Designing a minibinder against a DUF1569 domain-containing protein

A methionine at the start of a largely hydrophobic helix marks this site on the target, a DUF1569 domain-containing protein. The binder is a helical protein of 71 residues.

Target: MADDRRRNLFDPDAVAEVQRRLQTLRPDSPRQWGTMTPSQMVVHCARAVEQALGERRPPRAMIGRVLGWAIKPLALGNDAPMRRNSPTMPELVVNEEPDLAAERARLSALIDRFVAAGPAGCTTHPHGFFGRLTPREWAVLMYKHLDHHLRQFGV

Starting binder: MTAAEKEFGMTYKEYLKYILSQITDPERRAFEIRASLVMFDLAVDRAESEEEREDMKEGLEYIEKKAEELQ

In silico complex, binder last:
Amino acid sequence: MADDRRRNLFDPDAVAEVQRRLQTLRPDSPRQWGTMTPSQMVVHCARAVEQALGERRPPRAMIGRVLGWAIKPLALGNDAPMRRNSPTMPELVVNEEPDLAAERARLSALIDRFVAAGPAGCTTHPHGFFGRLTPREWAVLMYKHLDHHLRQFGV
Amino acid sequence: MTAAEKEFGMTYKEYLKYILSQITDPERRAFEIRASLVMFDLAVDRAESEEEREDMKEGLEYIEKKAEELQ
């Protein structure tokens, strides 16, 4: 039996944690790094979950085609926090100022949809940086990405 | 043989020059420069040979200069 203890969104305890943290986010939550507002962060995270479900398909970052093999284990191989201020794929950048309450509810529902769809619901489209991911790798990435941006606002 | 040589028949620096020449949208070009900088910085320690590590370092040096031009 493989002993893979990485937190991931197929783990109900990890989902409950993320959902609780999301509910504590406020419009005035203090930003720890970067330039996004809380509502922009929520939409950005929703776009990432849509990507995992195959509903949003950013093209490959061209450098990922030659270096994705080297960086995937660093990014996904453990529970270490993601690097701050990493570049965001342009298709995931949020330029508007959305309504936080509405977008929080939408993200929460998207997370529930990802969980309900399970491994079979994960996209087969390659991730822009890492290339093809297994469903477990998608679940790990979704947790790490959500955790990263929640930490960005102290929650 | 480096991954860039295997995949495209290029050094990493040649590949970077090629991909940047193919991008006309300034926002997309800036993203590729910044992404390349981060990826090379992380990847050098994961090189599987001295040949690959030295090639990556040349790519990193090139992209650092391109990133400085973005200001």
């Amino acid at each position: 039996m493989a002993d893979d203890r990485r937190r991931n969104l197929f783990d109900p305890d990890a989902v409950a944690e993320v959902q609780r943290r999301l509910q504590t986010l406020r419009p005035d939550s203090p930003r720890q790094w970067g330039t996004m507002t809380p509502s922009q962060m929520v939409v950005h995270c929703a776009r990432a979950v849509e990507q995992a479900l195959g509903e949003r398909r950013p093209p490959r970052a061209m450098i990922g085609r030659v270096l994705g093999w080297a960086i995937k284990p660093l990014a996904l191989g453990n529970d270490a926090p993601m690097r701050r201020n990493s570049p965001t794929m342009p298709e995931l950048v949020v330029n508007e100022e959305p309504d936080l309450a509405a977008e929080r509810a939408r993200l929460s529902a998207l997370i529930d949809r990802f969980v309900a769809a399970g491994p079979a619901g994960c996209t087969t489209h390659p991730h822009g940086f890492f290339g093809r991911l297994t469903p477990r790798e998608w679940a790990v990435l979704m947790y790490k990405h959500l955790d990263h941006h929640l930490r960005q606002f102290g929650v | 043989m480096t991954a860039a040589e295997k995949e495209f028949g290029m050094t990493y620096k040649e590949y970077l020059k090629y991909i940047l020449s193919q991008i006309t949208d300034p926002e997309r070009r800036a993203f590729e420069i910044r992404a390349s900088l981060v990826m090379f910085d992380l990847a050098v320690d994961r090189a599987e040979s001295e040949e690959e590590r030295e090639d990556m370092k040349e790519g990193l040096e090139y992209i650092e200069k391109k990133a400085e031009e973005l200001q």

Every structure and binding verdict here comes from computation, not measurement. Residues cited with numbers up to 56 are the binder's, and higher ones are the target's.

Initially, the binder's second and third helices lie against the target from Met62 to Leu74, and the third also meets the loops around Pro87 and Phe129. Each design modifies the current lead, at first the starting binder, and is compared with it.

Design 1. Do leucine in place of Ala3, asparagine in place of Phe31 and valine in place of Ala43 reduce the binder's predicted hold?

Result: Yes, greatly. No reliable complex emerges. Losing Phe31's packing on target Ala61, Pro87 to Pro90 and Phe129 may matter, though no substitution is tested alone.

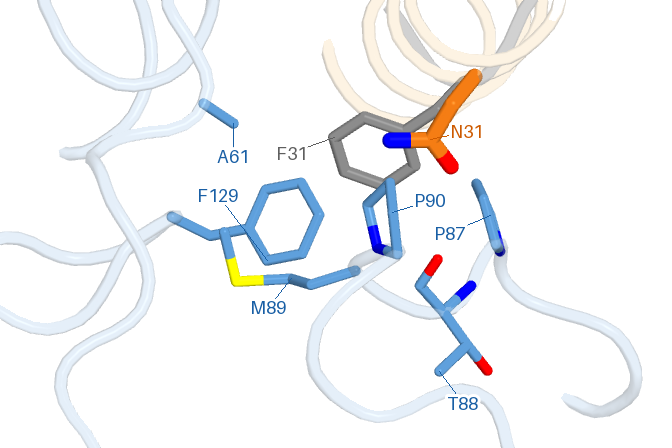
Asparagine (orange) in place of Phe31 (gray), overlaid on the earlier pose, with target Pro87, Met89 and Phe129 (blue). Each close-up shows one of several predicted models, with close polar atoms joined by dashes; the description keeps to bonds found in a majority of the models.

Design 2. True or false: valine in place of Phe8, tyrosine in place of Leu16 and tryptophan in place of Glu32 would cost predicted binding.

Result: True, much is lost, and the binder's placement is uncertain. Glu32 hydrogen-bonds to the target's Met62 backbone, a role tryptophan probably cannot fill.

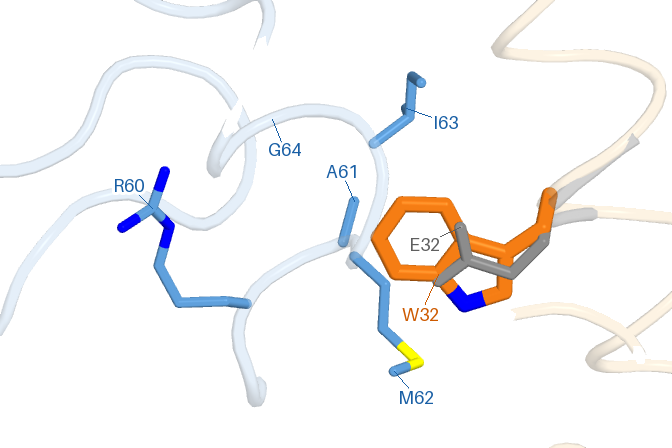
Tryptophan in place of Glu32, overlaid on the earlier pose, with target Arg60 to Gly64.

Design 3. Would arginine in place of Glu7, alanine in place of Arg28 and isoleucine in place of Val38 make modelled binding worse or better?

Result: Worse. The new contacts are unresolved, but alanine cannot keep Arg28's salt bridge to target Glu91.

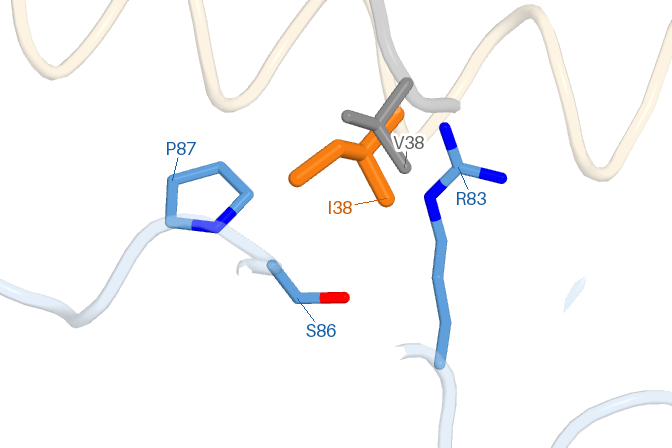
Isoleucine in place of Val38, overlaid on the earlier pose, with target Arg83, Ser86 and Pro87.

Design 4. Would lysine in place of Arg28, tyrosine in place of Met39 and leucine in place of Glu52 be a step backward?

Result: Yes, predicted binding worsens sharply, with no dependable pose. Flexible Met39 fits among target Ile63, Leu67, Ile71 and Phe129, where a rigid ring may be crowded.

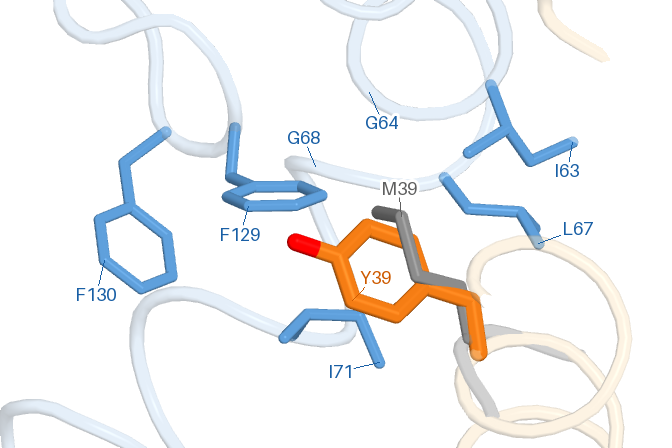
Tyrosine in place of Met39, with target Ile63, Leu67, Ile71 and Phe129.

Design 5. Do tyrosine in place of Phe8, phenylalanine in place of Tyr15 and glutamate in place of Ile19 loosen the predicted hold?

Result: No, it becomes far firmer. Target Arg65 gains a hydrogen bond from Tyr8 and a salt bridge from Glu19. Phe15 still rests on Met62 and Val66 but gives up tyrosine's backbone hydrogen bond. Polar partners for the charged arginine plausibly outweigh that loss. This becomes the current lead.

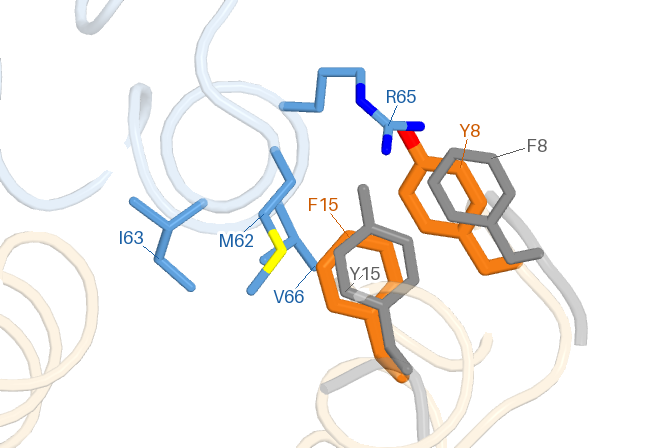
Phenylalanine in place of Tyr15 and tyrosine in place of Phe8, with target Met62, Arg65 and Val66.

Design 6. True or false: valine in place of Tyr12, isoleucine in place of Glu32 and arginine in place of Glu52 would weaken computed binding.

Result: True, severely, and no clear arrangement is found. Isoleucine's side chain cannot reproduce Glu32's hydrogen bond, and valine may fall short of Tyr12's partners, target Val66 and Leu67.

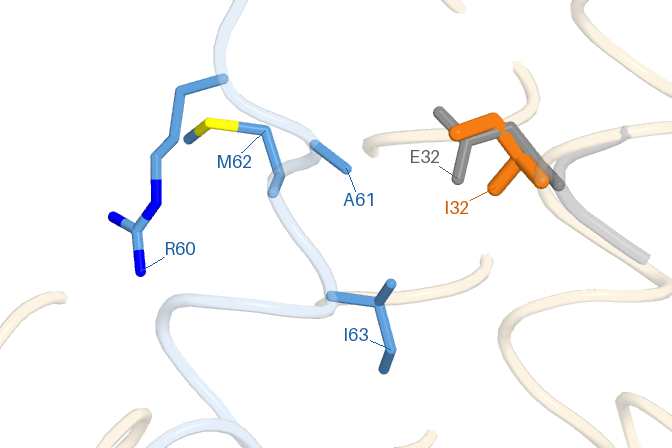
Isoleucine in place of Glu32, with target Arg60 to Ile63.

Design 7. Would alanine in place of Phe15, glutamate in place of Leu16 and valine in place of Arg28 make predicted binding worse or better?

Result: Far worse, with the pose in doubt. Possible causes are removing a ring from target Met62 and Val66, putting charge near Ile63 and losing the Glu91 salt bridge.

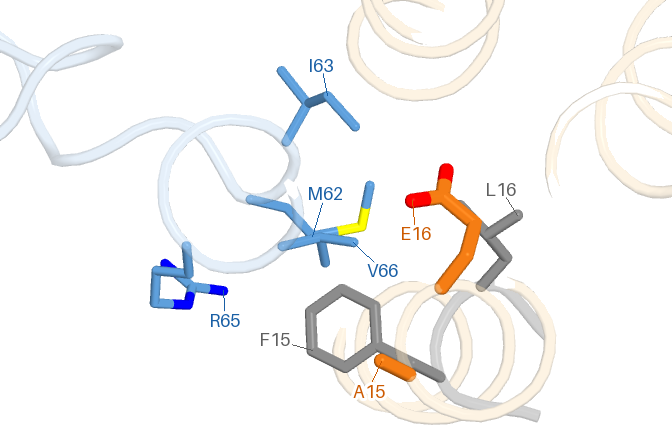
Alanine in place of Phe15 and glutamate in place of Leu16, with target Met62, Ile63 and Val66.

Design 8. Would phenylalanine in place of both Leu16 and Val38 be a step backward?

Result: No, a predicted step forward. Leu16 only grazes the target, whereas Phe16 settles against Met62, Ile63 and Val66. Phe38 lies on Ser86 and Pro87, where valine meets Arg83 and Pro87. The rings probably fill spare room, and both join the current lead.

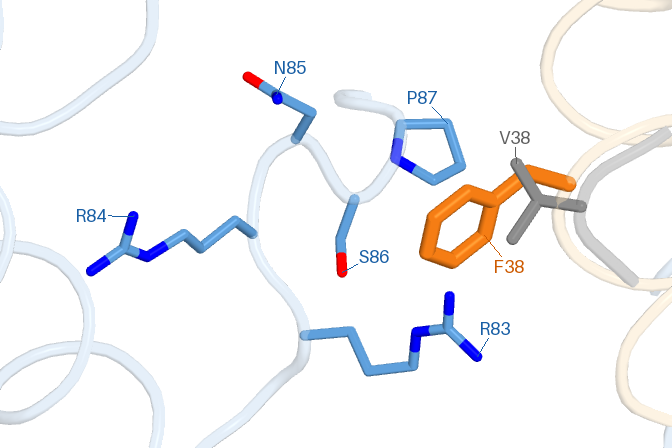
Phenylalanine in place of Val38, with target Arg83 to Pro87.

Design 9. Do tryptophan in place of Leu20, isoleucine in place of Arg46 and leucine in place of Glu52 reduce the modelled hold?

Result: Yes, greatly. Ile46 keeps arginine's contacts with target Ala70 and Leu74, but Trp20 merely brushes Met62, which leucine packs against, and Leu52 loses steady contact with Trp69.

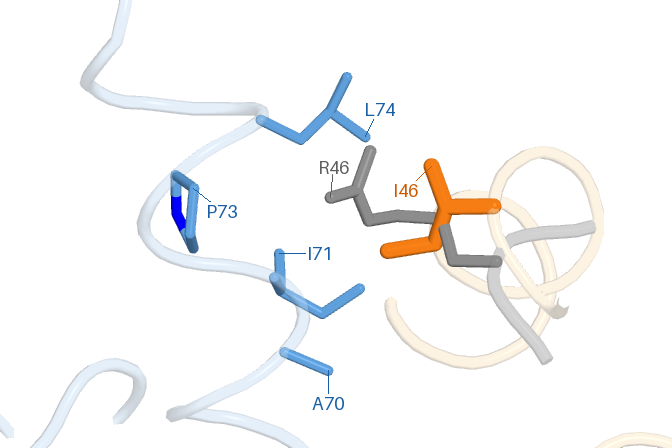
Isoleucine in place of Arg46, with target Ala70 and Leu74.

Design 10. True or false: isoleucine in place of Glu19, leucine in place of Phe31 and serine in place of Leu42 would cost predicted binding.

Result: True, a great deal. The binder cannot be placed reliably. Isoleucine cannot form the salt bridge to target Arg65, and the smaller Leu31 and Ser42 may cover the target's loops less well.

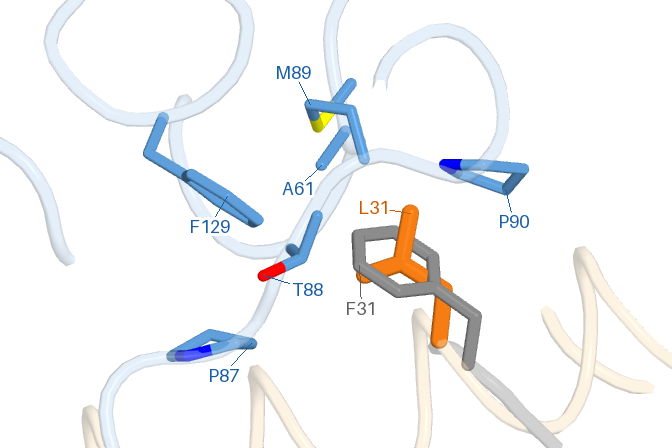
Leucine in place of Phe31, with target Ala61, Met89, Pro90 and Phe129.

Design 11. Would tryptophan in place of Phe16 and lysine in place of Arg46 make expected binding worse or better?

Result: Far worse. Both positions keep their target partners, while binder Met39 loses Pro87 and Phe40 loses Ile63. These modest changes do not explain so large a drop.

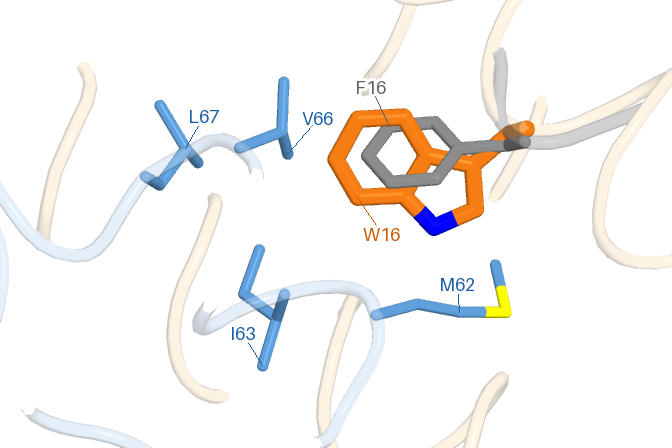
Tryptophan in place of Phe16, with target Met62, Ile63 and Val66.

Design 12. Would leucine in place of Phe16 and glutamate in place of Phe38 set the binder back?

Result: Yes, predicted binding falls steeply. Glu38 gains a salt bridge to target Arg83 and a hydrogen bond to Ser86 but leaves Pro87, and Leu16 again scarcely reaches the helix. The polar bonds apparently cannot repay the lost aromatic packing.

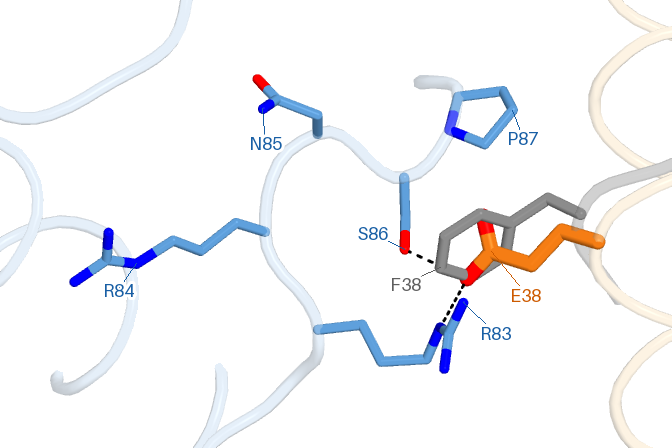
Glutamate in place of Phe38, with target Arg83 to Pro87.

Design 13. Do isoleucine in place of Leu20, lysine in place of Arg28 and tryptophan in place of Phe40 weaken the computed hold?

Result: Yes, sharply. Ile20 stays on target Met62, and Trp40 on Ile63 and Leu67. Lys28, although still positive, loses the Glu91 salt bridge, suggesting that arginine's reach matters.

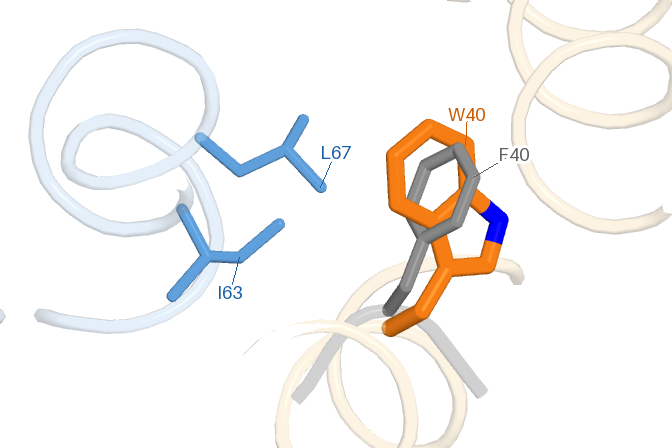
Tryptophan in place of Phe40, with target Ile63 and Leu67.

Design 14. True or false: alanine in place of Phe31 and leucine in place of Met39 would cost predicted binding.

Result: True, binding is reduced. Leu39 keeps methionine's partners, while Ala31 only skims target Pro90, so the missing ring is the likelier cause.

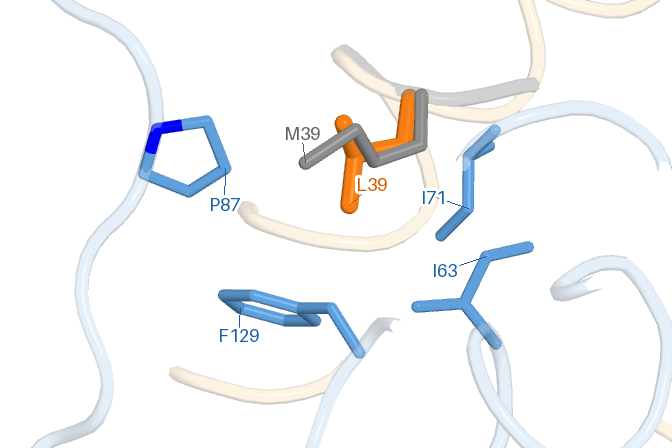
Leucine in place of Met39, with target Ile63, Ile71, Pro87 and Phe129.

Design 15. Would methionine in place of Tyr8, glycine in place of Phe31 and tyrosine in place of Ala35 make modelled binding worse or better?

Result: Much worse. Tyr35 covers target Met89 and Phe129, part of the surface Gly31 vacates. However, Met8 and Phe16 lose Val66, and Glu19's salt bridge breaks, perhaps because the binder shifts.

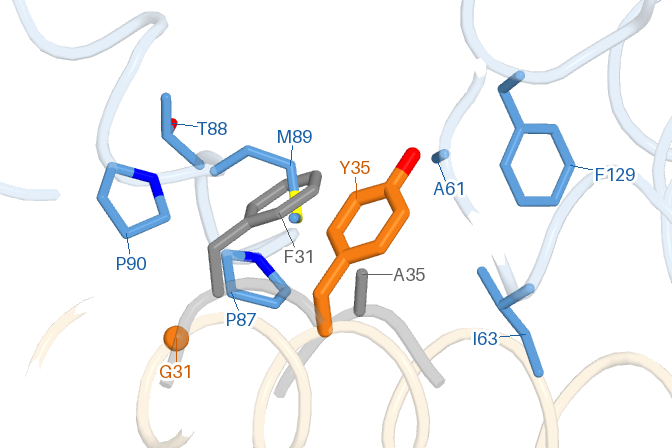
Tyrosine in place of Ala35 and glycine in place of Phe31, with target Pro87, Met89 and Phe129.

Design 16. Would threonine in place of Glu19, tyrosine in place of Phe31 and alanine in place of Met39 be a step backward?

Result: Yes, a large one in predicted binding. Thr19 lacks the salt bridge to target Arg65. Tyr31 gains Pro87 but loses Ala61 and Phe129, while Ala39 trades Ile63, Ile71 and Pro87 for Leu67. Each loss may contribute.

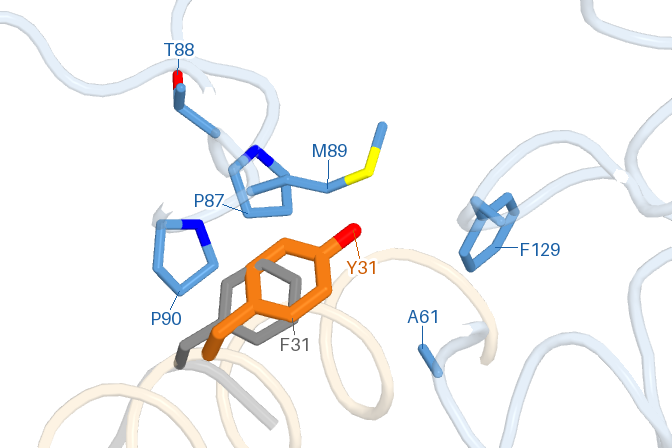
Tyrosine in place of Phe31, with target Ala61, Pro87 to Pro90 and Phe129.

Design 17. Do lysine in place of Gln22, alanine in place of Leu42 and valine in place of Ala43 reduce the predicted hold?

Result: No, it becomes firmer. Val43 presses on target Ala70 and Ile71, which alanine hardly reaches. Ala42 still meets Arg83 and may leave room for Phe38, which gains a backbone hydrogen bond to Arg83 and contact with Asn85. Lys22 has no lasting target contact. All three substitutions are kept.

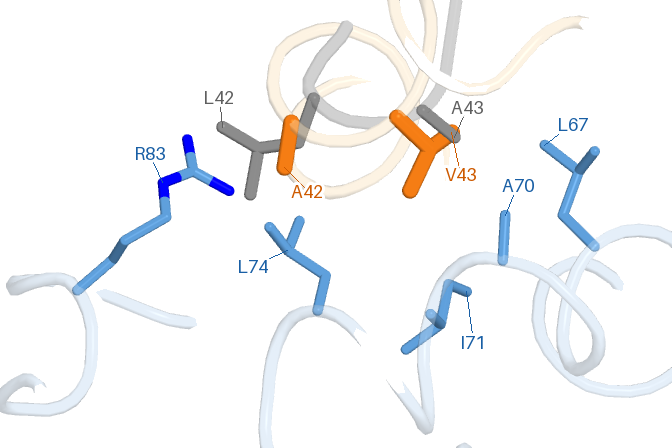
Valine in place of Ala43 and alanine in place of Leu42, with target Ala70, Ile71 and Arg83.

Design 17, which also carries the substitutions of designs 5 and 8, is the best overall and is predicted to bind far better than the start.

Final binder: MTAAEKEYGMTYKEFFKYELSKITDPERRAFEIRASLFMFDAVVDRAESEEEREDMKEGLEYIEKKAEELQ

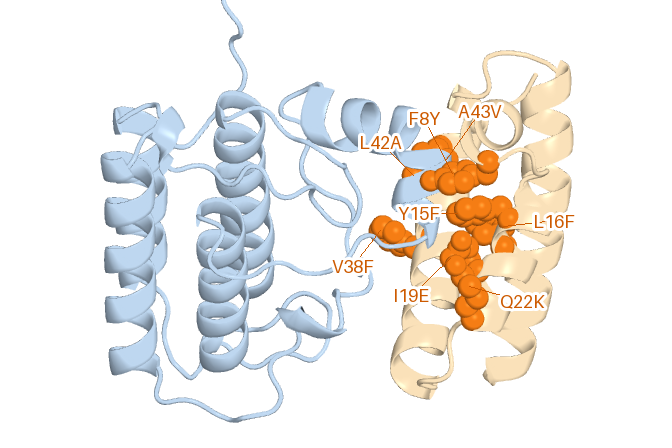
The final complex, with the target pale blue, the binder pale orange and side chains that differ from the start as orange spheres.

The predictions favor close hydrophobic packing edged by polar partners, although each position's role is inferred from grouped substitutions. Binder Tyr12, Phe15, Phe16, Leu20 and Phe40 cover the target's Met62 to Leu67, flexible Met39 and compact Val43 meet Ile71, and the rings of Phe31 and Phe38 cover the loops. Around them, Tyr8 and Glu19 pair with target Arg65, Arg28 with Glu91, and Glu32 with the Met62 backbone.

The predictions also favor keeping positions 35 and 42 small. They argue against replacing Phe31, Arg28 or Glu32, trading aromatic packing for charge, or enlarging positions 16, 20 or 40 to tryptophan.